The target is a gene transfer agent family protein from Asticcacaulis.

Target sequence: MSASDTPLINKARGEVVACIGGKDLRLCVTLKALAELETHFDVTGFEALAAKLATMGAKDVWAVLKALVLDEIELPVLHISLAEAIEAIVAAFRAMNDD

Starting minibinder sequence: SEAIERFREKLMRFLRSGRPEDAEAVLRADAQAMRELATGKLSSEEARNEALLIEAQLLIVPAMMGPGEVFDRVARRVREAREEAEELAQ

Co-folded model of the target and the binder:
């Protein structure tokens, strides 16, 4: 077994671990995630995407969380509280600007 | 609600300007919106959900548009306001 007790994430790349729905998932604001969000909100560009996030609703929070999760897993809404989703999303975006 | 709509208006203005005084306006509007949610006509669950959405908007958007101590202060204040609202809903 690995001697490391730390989460298997690359913090320099902006990855974080969040416990959501009883599972430890890895999240990151990747270029792929941003492209998925642009598609979801039907916008192009970082500034336009930020404007959409400023007015998003609860259903959009789910789409954002799904785009940020690196692991391939289904995220049933009924098992994840809004608070869990929000905290995970915020942590990922904060890590994007960490350094 | 008018307080929530005013908060959203101030947030959009701050996003366009990036100026510290506009960030202070967001904080002031956020505090008013949180007080209305905590004491208003919404159920505690509805108020909690709305406060969480406001927090998401305040923390995610500034992280995208450019970090800075002003943005970090806004994010911390929103977290504190959400926690206060949850305690009042107990």
């Amino acid at each position: 077994m690995s001697a490391s007790d730390t989460p298997l994430i690359n913090k320099a790349r902006g990855e974080v671990v969040a416990c959501i729905g009883g599972k430890d998932l890895r999240l990151c604001v990747t270029l792929k995630a941003l492209a998925e969000l642009e598609t979801h909100f039907d916008v192009t560009g970082f500034e336009a995407l930020a404007a959409k996030l400023a007015t998003m609703g609860a259903k959009d929070v789910w789409a954002v969380l799904k785009a940020l999760v690196l692991d391939e897993i289904e995220l049933p809404v009924l098992h994840i509280s809004l608070a869990e989703a929000i905290e995970a999303i915020v942590a990922a975006f904060r890590a994007m600007n960490d350094d | 609600s008018e307080a929530i709509e005013r908060f959203r208006e101030k947030l959009m203005r701050f996003l366009r300007s990036g100026r510290p005084e506009d960030a202070e306006a967001v904080l002031r509007a956020d505090a008013q919106a949180m007080r209305e949610l905590a004491t208003g006509k919404l159920s505690s669950e509805e108020a909690r959900n709305e406060a969480l959405l406001i927090e998401a908007q305040l923390l995610i958007v500034p992280a995208m548009m450019g970090p800075g101590e002003v943005f970090d202060r806004v994010a911390r204040r929103v977290r504190e306001a959400r926690e206060e609202a949850e305690e009042l809903a107990q």

Every structure and outcome described here comes from computation, and none has been measured in an experiment.

Should we consider G66A a downgrade from the starting design? No, it is a predicted upgrade. With glycine in this loop, the binder has no reliable placement on the target. With alanine it settles into one, and the backbone of Ala66 forms hydrogen bonds to the target's Arg94 and Asn97. Glycine has the same backbone groups, so the methyl group probably helps by narrowing the range of shapes the loop can take. This design becomes the incumbent, the best so far and the basis for the next change.

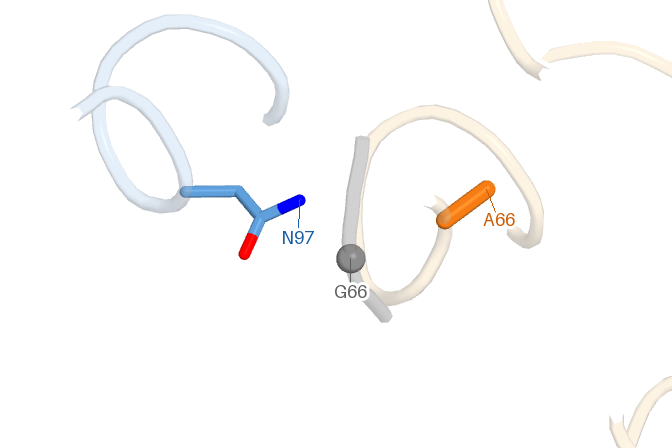
G66A near the target's Asn97, with the old binder laid onto the new pose, the old side chain in gray, the new one in orange and the target residue in blue. Throughout, dashed lines are the polar contacts of just the one model drawn; a bond that most other predictions lack is treated as absent in the text.

True or false: N49W strengthens binding to the target? False; predicted binding gets weaker. Asn49, in the binder's third helix, rests against the target's Leu82. Tryptophan might seem a natural partner for leucine, but with it the complex can no longer be modelled with confidence. The double ring may be too bulky here, and Asn49 stays.

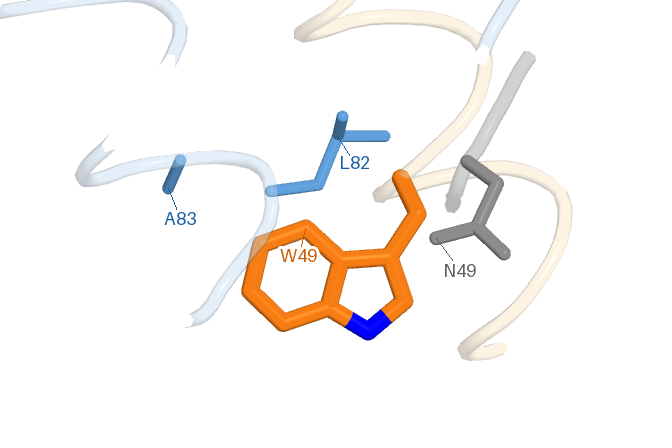
N49W beside the target's Leu82 and Ala83.

After F71D, does binding to the target go down? Yes, it is predicted to go down. Phe71, in the binder's fourth helix, lies against the target's Val90 and Arg94. Aspartate could in principle pair with that arginine, yet this design finds no dependable pose. A short, charged side chain is presumably a poor substitute for a ring that covers both a valine and part of an arginine.

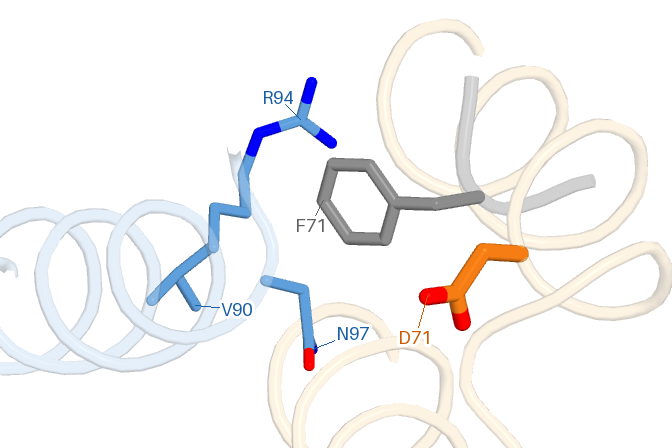
F71D with the target's Val90, Arg94 and Asn97.

Would A56Y be a step backward for this binder? Yes, predicted binding worsens sharply. Ala56, in the binder's third helix, meets the target's Ile86, and with tyrosine there is no convincing arrangement of the two proteins. Alanine lets helices approach closely, so a likely reading is that the large ring interferes with their fit.

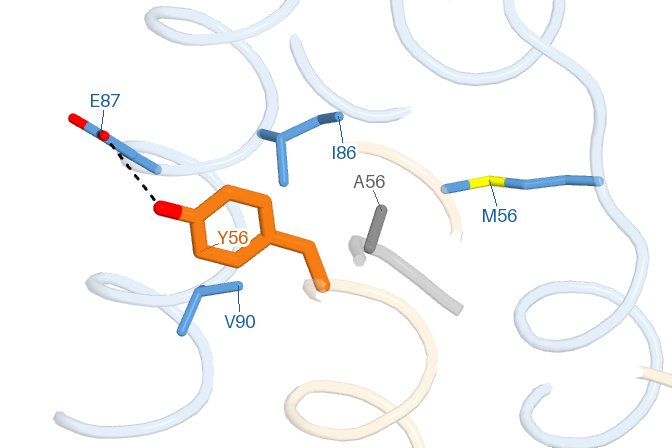
A56Y among the target's Met56, Ile86, Glu87 and Val90.

Does A66P favor binding or disfavor it? The prediction disfavors it. The binder's Ala66 makes backbone hydrogen bonds to the target's Arg94 and Asn97, whereas Pro66 keeps no lasting contact. Proline lacks a backbone amide hydrogen and restricts the chain's geometry, and either could upset this loop.

The effects also spread. The binder's Gln57 gains a hydrogen bond to the backbone of target Ala54, and its Met64 reaches target Leu49. However, the binder's Gln57, Ala63 and Phe71 lose their packing against the target's Thr55, Arg94 and Val90, respectively.

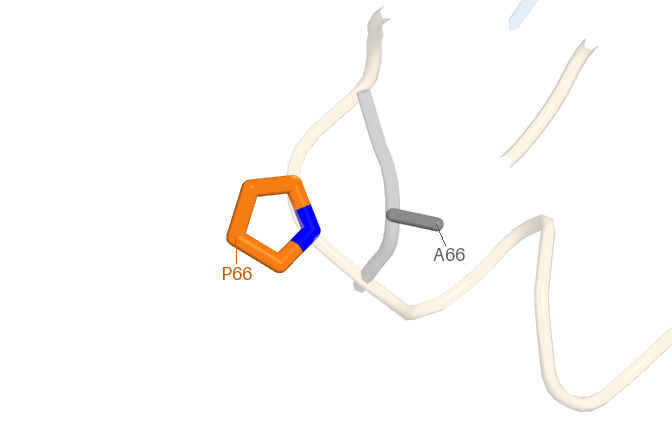
A66P, with the old binder laid onto the new pose and no target residue near enough to draw.

Would ordering F71L give us a better binder than we have now? No, we should expect a far worse one. Where the binder's Phe71 covers the target's Val90 and Arg94, leucine leaves the whole docking uncertain. Leucine is hydrophobic too, so greasiness alone seems insufficient, and the flat shape or reach of the ring may be what counts.

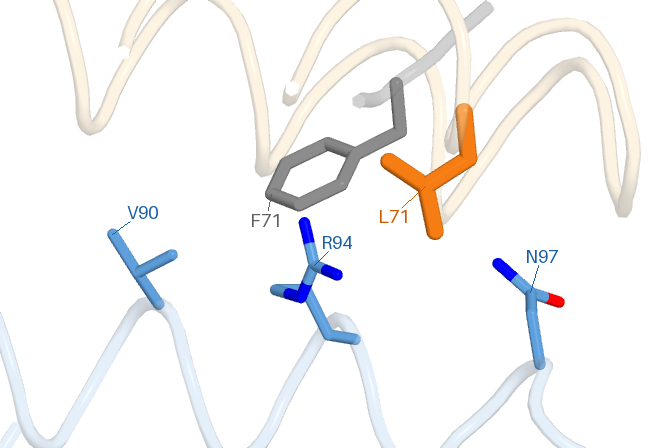
F71L facing the target's Val90, Arg94 and Asn97.

Should A66M count as a downgrade from the incumbent? Yes, a computed downgrade. The backbone hydrogen bonds from the binder's Ala66 to the target's Arg94 and Asn97 give way to a faint brush between Met66 and Asn97. A salt bridge appears between the binder's Asp72 and the target's Arg94, without making up the difference. Alanine has now outdone glycine, proline and methionine, which suggests that this loop suits a small side chain with moderate backbone freedom.

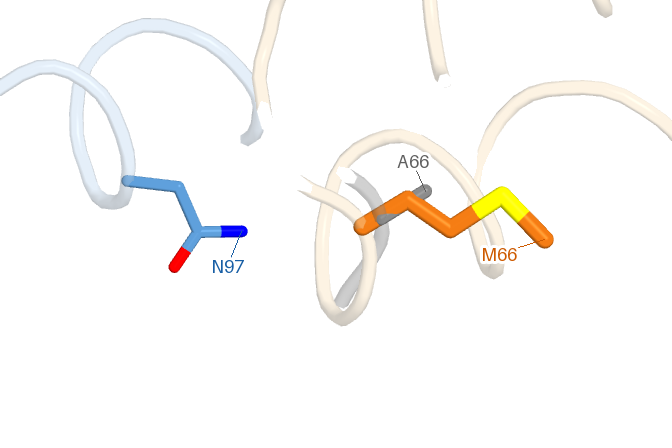
A66M next to the target's Asn97.

True or false: P67V makes for stronger binding? False; modelled binding gets much weaker. Pro67, in the same binder loop, only grazes the target's Arg94, yet with valine the binder loses any clear placement. So slight a contact hardly explains so large a loss. Proline may instead hold the loop in a useful shape, although it does harm just one position earlier.

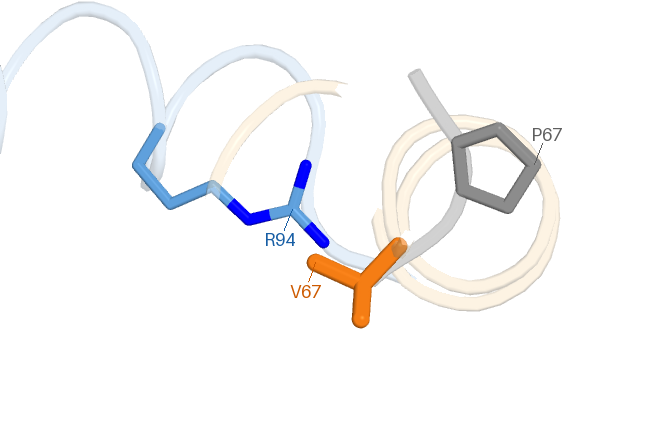
P67V near the target's Arg94, with the variant laid onto the earlier design's pose.

Does binding fall after F71Y? Yes, it falls in the prediction. The binder's Tyr71 still lies against the target's Val90 and Arg94, as phenylalanine does, and its Asp72 gains a salt bridge to that arginine. Meanwhile the binder's Ala66 loses its backbone hydrogen bond to the same residue. An aromatic ring appears to preserve the pose, but the added hydroxyl may disturb the arrangement around the arginine.

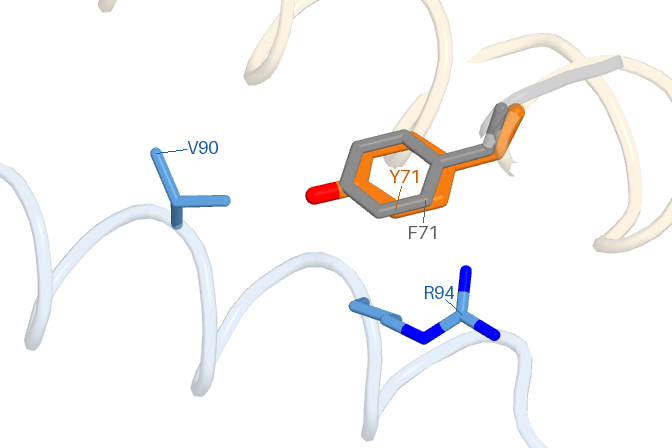
F71Y against the target's Val90 and Arg94.

Would F71I set this binder back? Yes, and by a long way, according to the calculation. The packing of the binder's Phe71 against the target's Val90 and Arg94 gives way to a complex with no trustworthy pose. Isoleucine branches close to the backbone and offers no flat face. Only the aromatic residues tried here sustain a pose, though the contacts do not explain why leucine and isoleucine cost more than aspartate. The incumbent still carries G66A alone.

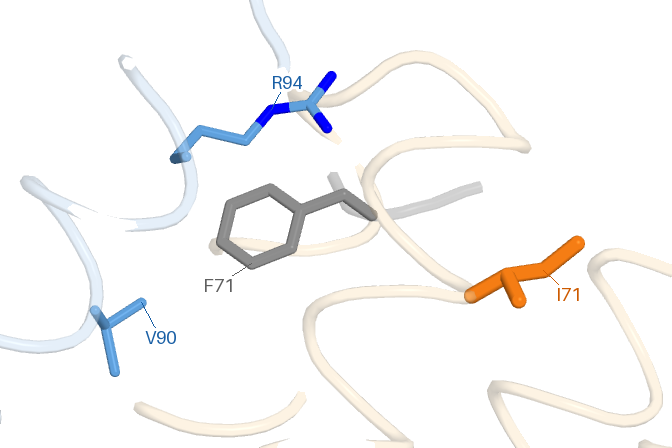
F71I near the target's Val90 and Arg94, with the variant laid onto the earlier design's pose.

If we ordered A23L, would we get a better binder than the incumbent? Yes, one predicted to be far better. Position 23 is in the binder's second helix, and neither alanine nor leucine stays in touch with the target. Elsewhere, the binder's Leu53 gains contact with the target's Leu82, while the binder's Met12 leaves the target's Ala51.

These small shifts do not account for the size of the gain. Leucine might fill space between the binder's own helices and steady its binding face, but that is an inference. The new incumbent carries G66A and A23L.

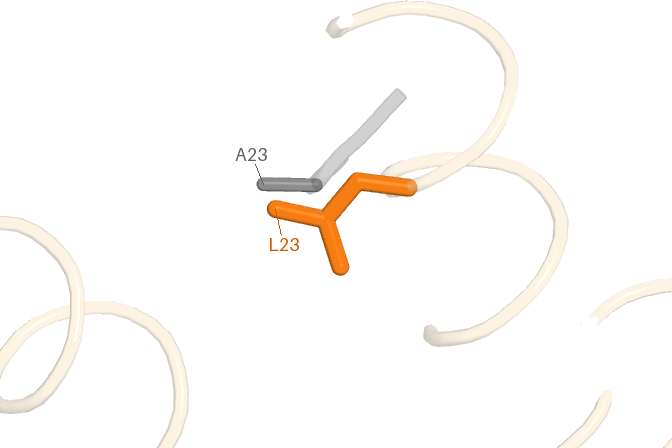
A23L, with no target residue close enough to be drawn.

With Leu23 in the binder, should A56Y be considered a downgrade? Yes, it is a predicted downgrade. This time the complex does take a definite shape. Where the binder's Ala56 touches the target's Ile86, Tyr56 reaches the target's Leu53, Met56, Ile86 and Val90, and hydrogen bonds to the backbone of that leucine. The binder's Ile60 adds contacts with target Ala54 and Val90, and its Asp72 pairs with target Arg94.

In exchange, the binder's Leu11, Gln57 and Val61 lose their packing against the target's Ala54, Thr55 and Ala50, respectively. The ring seems to win its contacts at the expense of the surrounding fit, and Ala56 remains.

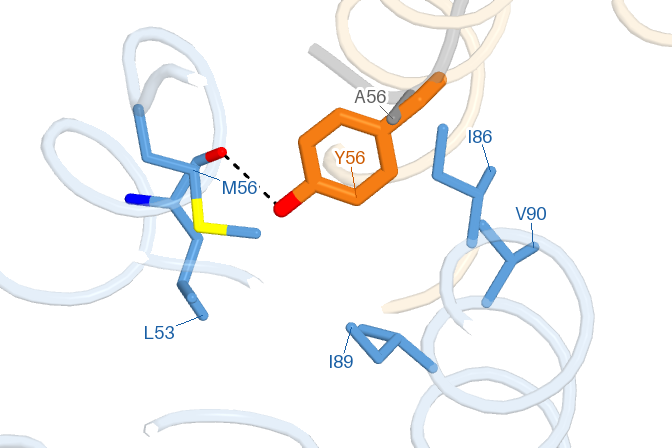
A56Y with the target's Leu53, Met56, Ile86, Ile89 and Val90.

True or false: Q57N tightens binding? False; predicted binding is essentially unchanged. Gln57, in the binder's third helix, sits against the target's Ala54 and Thr55 and hydrogen bonds to the backbone of target Met56. Asparagine keeps all of this and adds a bond to the backbone of Ala54, while the binder's Asp72 forms its salt bridge to target Arg94. Either length of amide apparently serves, and the extra bonds bring no net advantage. The incumbent keeps glutamine.

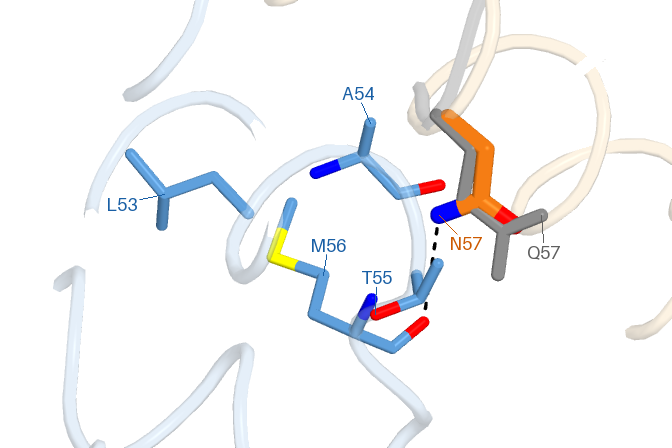
Q57N alongside the target's Leu53, Ala54, Thr55 and Met56.

After I60E, does binding go down? Yes, computed binding drops steeply. Ile60, in the binder's third helix, nestles against the target's Leu53 and Phe93, and with glutamate no credible pose emerges. Burying a carboxylate strips away its water, and these hydrophobic side chains offer no charge or hydrogen bond in return, which probably explains the loss.

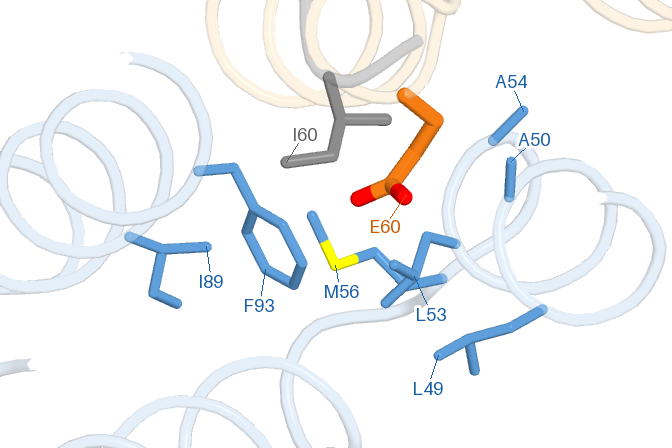
I60E near the target's Leu53, Met56, Ile89 and Phe93, with the variant laid onto the earlier design's pose.

Would P62V be a step backward? No, it is a predicted step forward. Pro62, in the binder's third helix, only skims the target's Arg94 and Asn97, and Val62 has no persistent target contact at all. In the binder's first helix, however, Met12 regains target Ala51, and Leu15 meets target Ala50 and Ala51. The binder's Leu52 and Leu53 let go of target Leu82, and its Val61 leaves target Ala50.

Valine can donate the helical backbone hydrogen bond that proline cannot, so a more regular third helix may seat the binder better. P62V joins G66A and A23L in the incumbent.

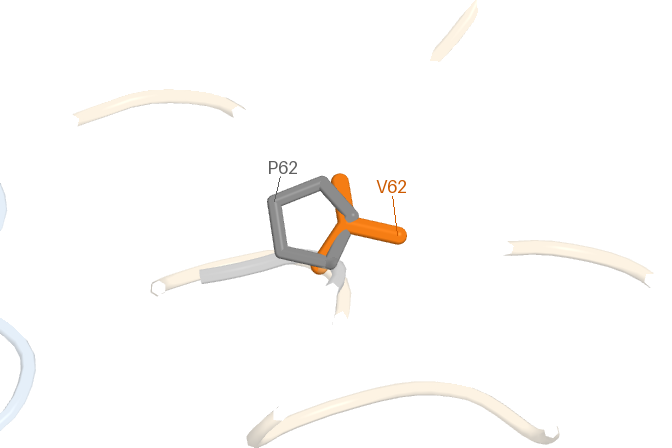
P62V, with no target residue within drawing distance.

Is binding favored or disfavored by Q57L? It is disfavored in the model. The binder's Leu57 touches the target's Ala54 and Met56, but it lacks glutamine's contact with Thr55 and its hydrogen bond to the Met56 backbone. The binder's Leu53 also parts from target Ala58, and its Ile60 from target Met56. The target's helix gives way to a loop here, and the available backbone probably calls for a polar partner.

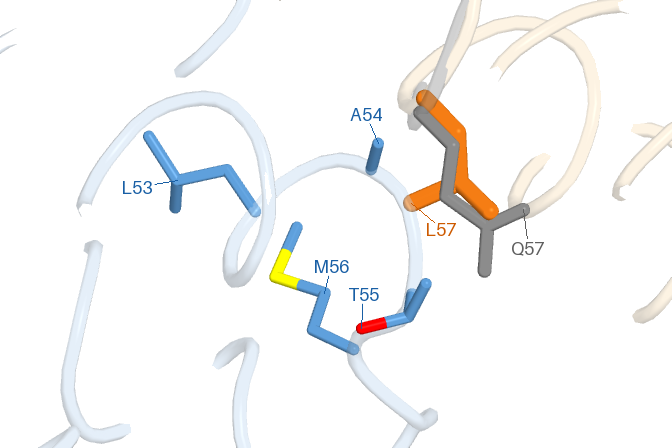
Q57L beside the target's Leu53, Ala54, Thr55 and Met56.

Would ordering Q57I get us a better binder? No, the expectation is a worse one. Like leucine, the binder's Ile57 contacts the target's Ala54 and Met56 without glutamine's hydrogen bond. The same neighboring contacts disappear, and the binder's Met12 loses target Ala51, although its Met64 picks up target Leu49. Both amides do about equally well at this position and both hydrophobic replacements fall short, which points to the hydrogen bond as the useful feature.

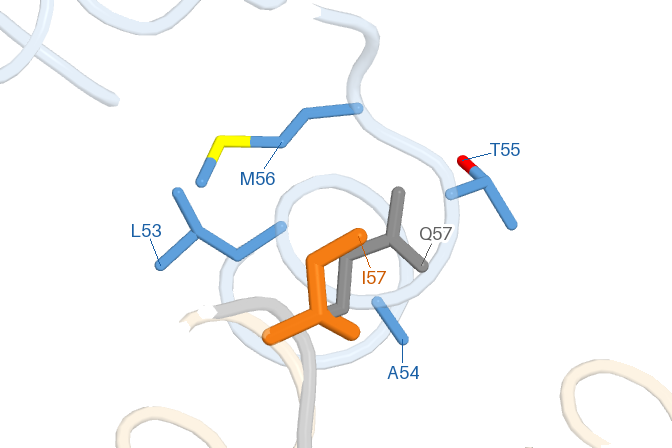
Q57I beside the target's Leu53, Ala54, Thr55 and Met56.

Should we regard A63I as a downgrade from the incumbent? Yes, it is computed to be one. Ala63, in the binder's third helix, rests on the target's Phe93 and makes a backbone hydrogen bond to target Asn97. Isoleucine keeps both and adds contact with target Arg94, but the binder's Ile60, a helical turn away, loses the target's Met56 and Ile89. The larger side chain may prop the helix away from that hydrophobic patch, and the change is not kept.

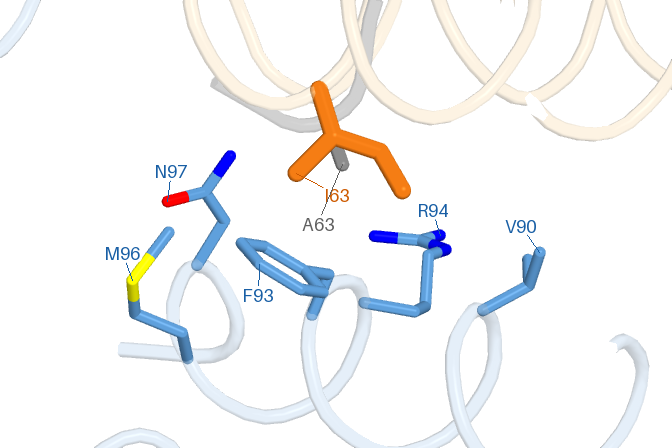
A63I among the target's Val90, Phe93, Arg94, Met96 and Asn97.

The best design overall combines A23L, P62V and G66A. It has a confidently modelled interface and is predicted to bind far better than the starting design.

Final sequence: SEAIERFREKLMRFLRSGRPEDLEAVLRADAQAMRELATGKLSSEEARNEALLIEAQLLIVVAMMAPGEVFDRVARRVREAREEAEELAQ

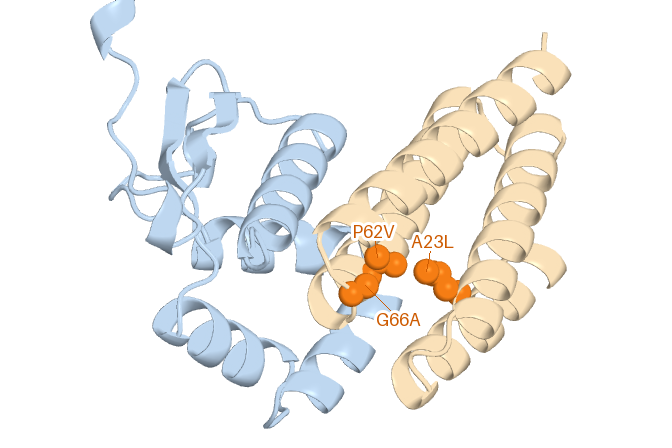
The whole final complex, with the target in pale blue, the binder in pale orange and the side chains changed by A23L, P62V and G66A as orange spheres.

What, then, does this target want from a binder? The predictions favor a largely hydrophobic helix laid against its own helices. At the center, the binder's Ile60 meets the target's Leu53, Met56, Ile89 and Phe93, while the binder's Met64 covers the target's Phe46, Ala50, Leu53 and Phe93. The binder's Asn49, Leu52, Leu53, Leu59 and Val61 extend that face, and its Leu11, Met12 and Leu15 add a second strip over the target's Ala50, Ala51 and Ala54.

Around this center, the predictions favor small alanines at binder positions 56 and 63, an amide at 57 to bond with the target's backbone, and phenylalanine at 71 against the target's Val90 and Arg94. The binder's Asp72 pairs with that arginine, though the same salt bridge also appears in poorer designs. Shape seems to matter as well: the favored binder has Leu23, Val62, Ala66 and Pro67, none of which is among the steady contacts of the final interface.

The predictions argue against a negative charge at binder position 60, added bulk at 49, 56, 63 or 66, a hydrophobic replacement at 57, and giving up Pro67 or Phe71. They favor preserving the fit of the whole binding face over adding contacts at any single residue.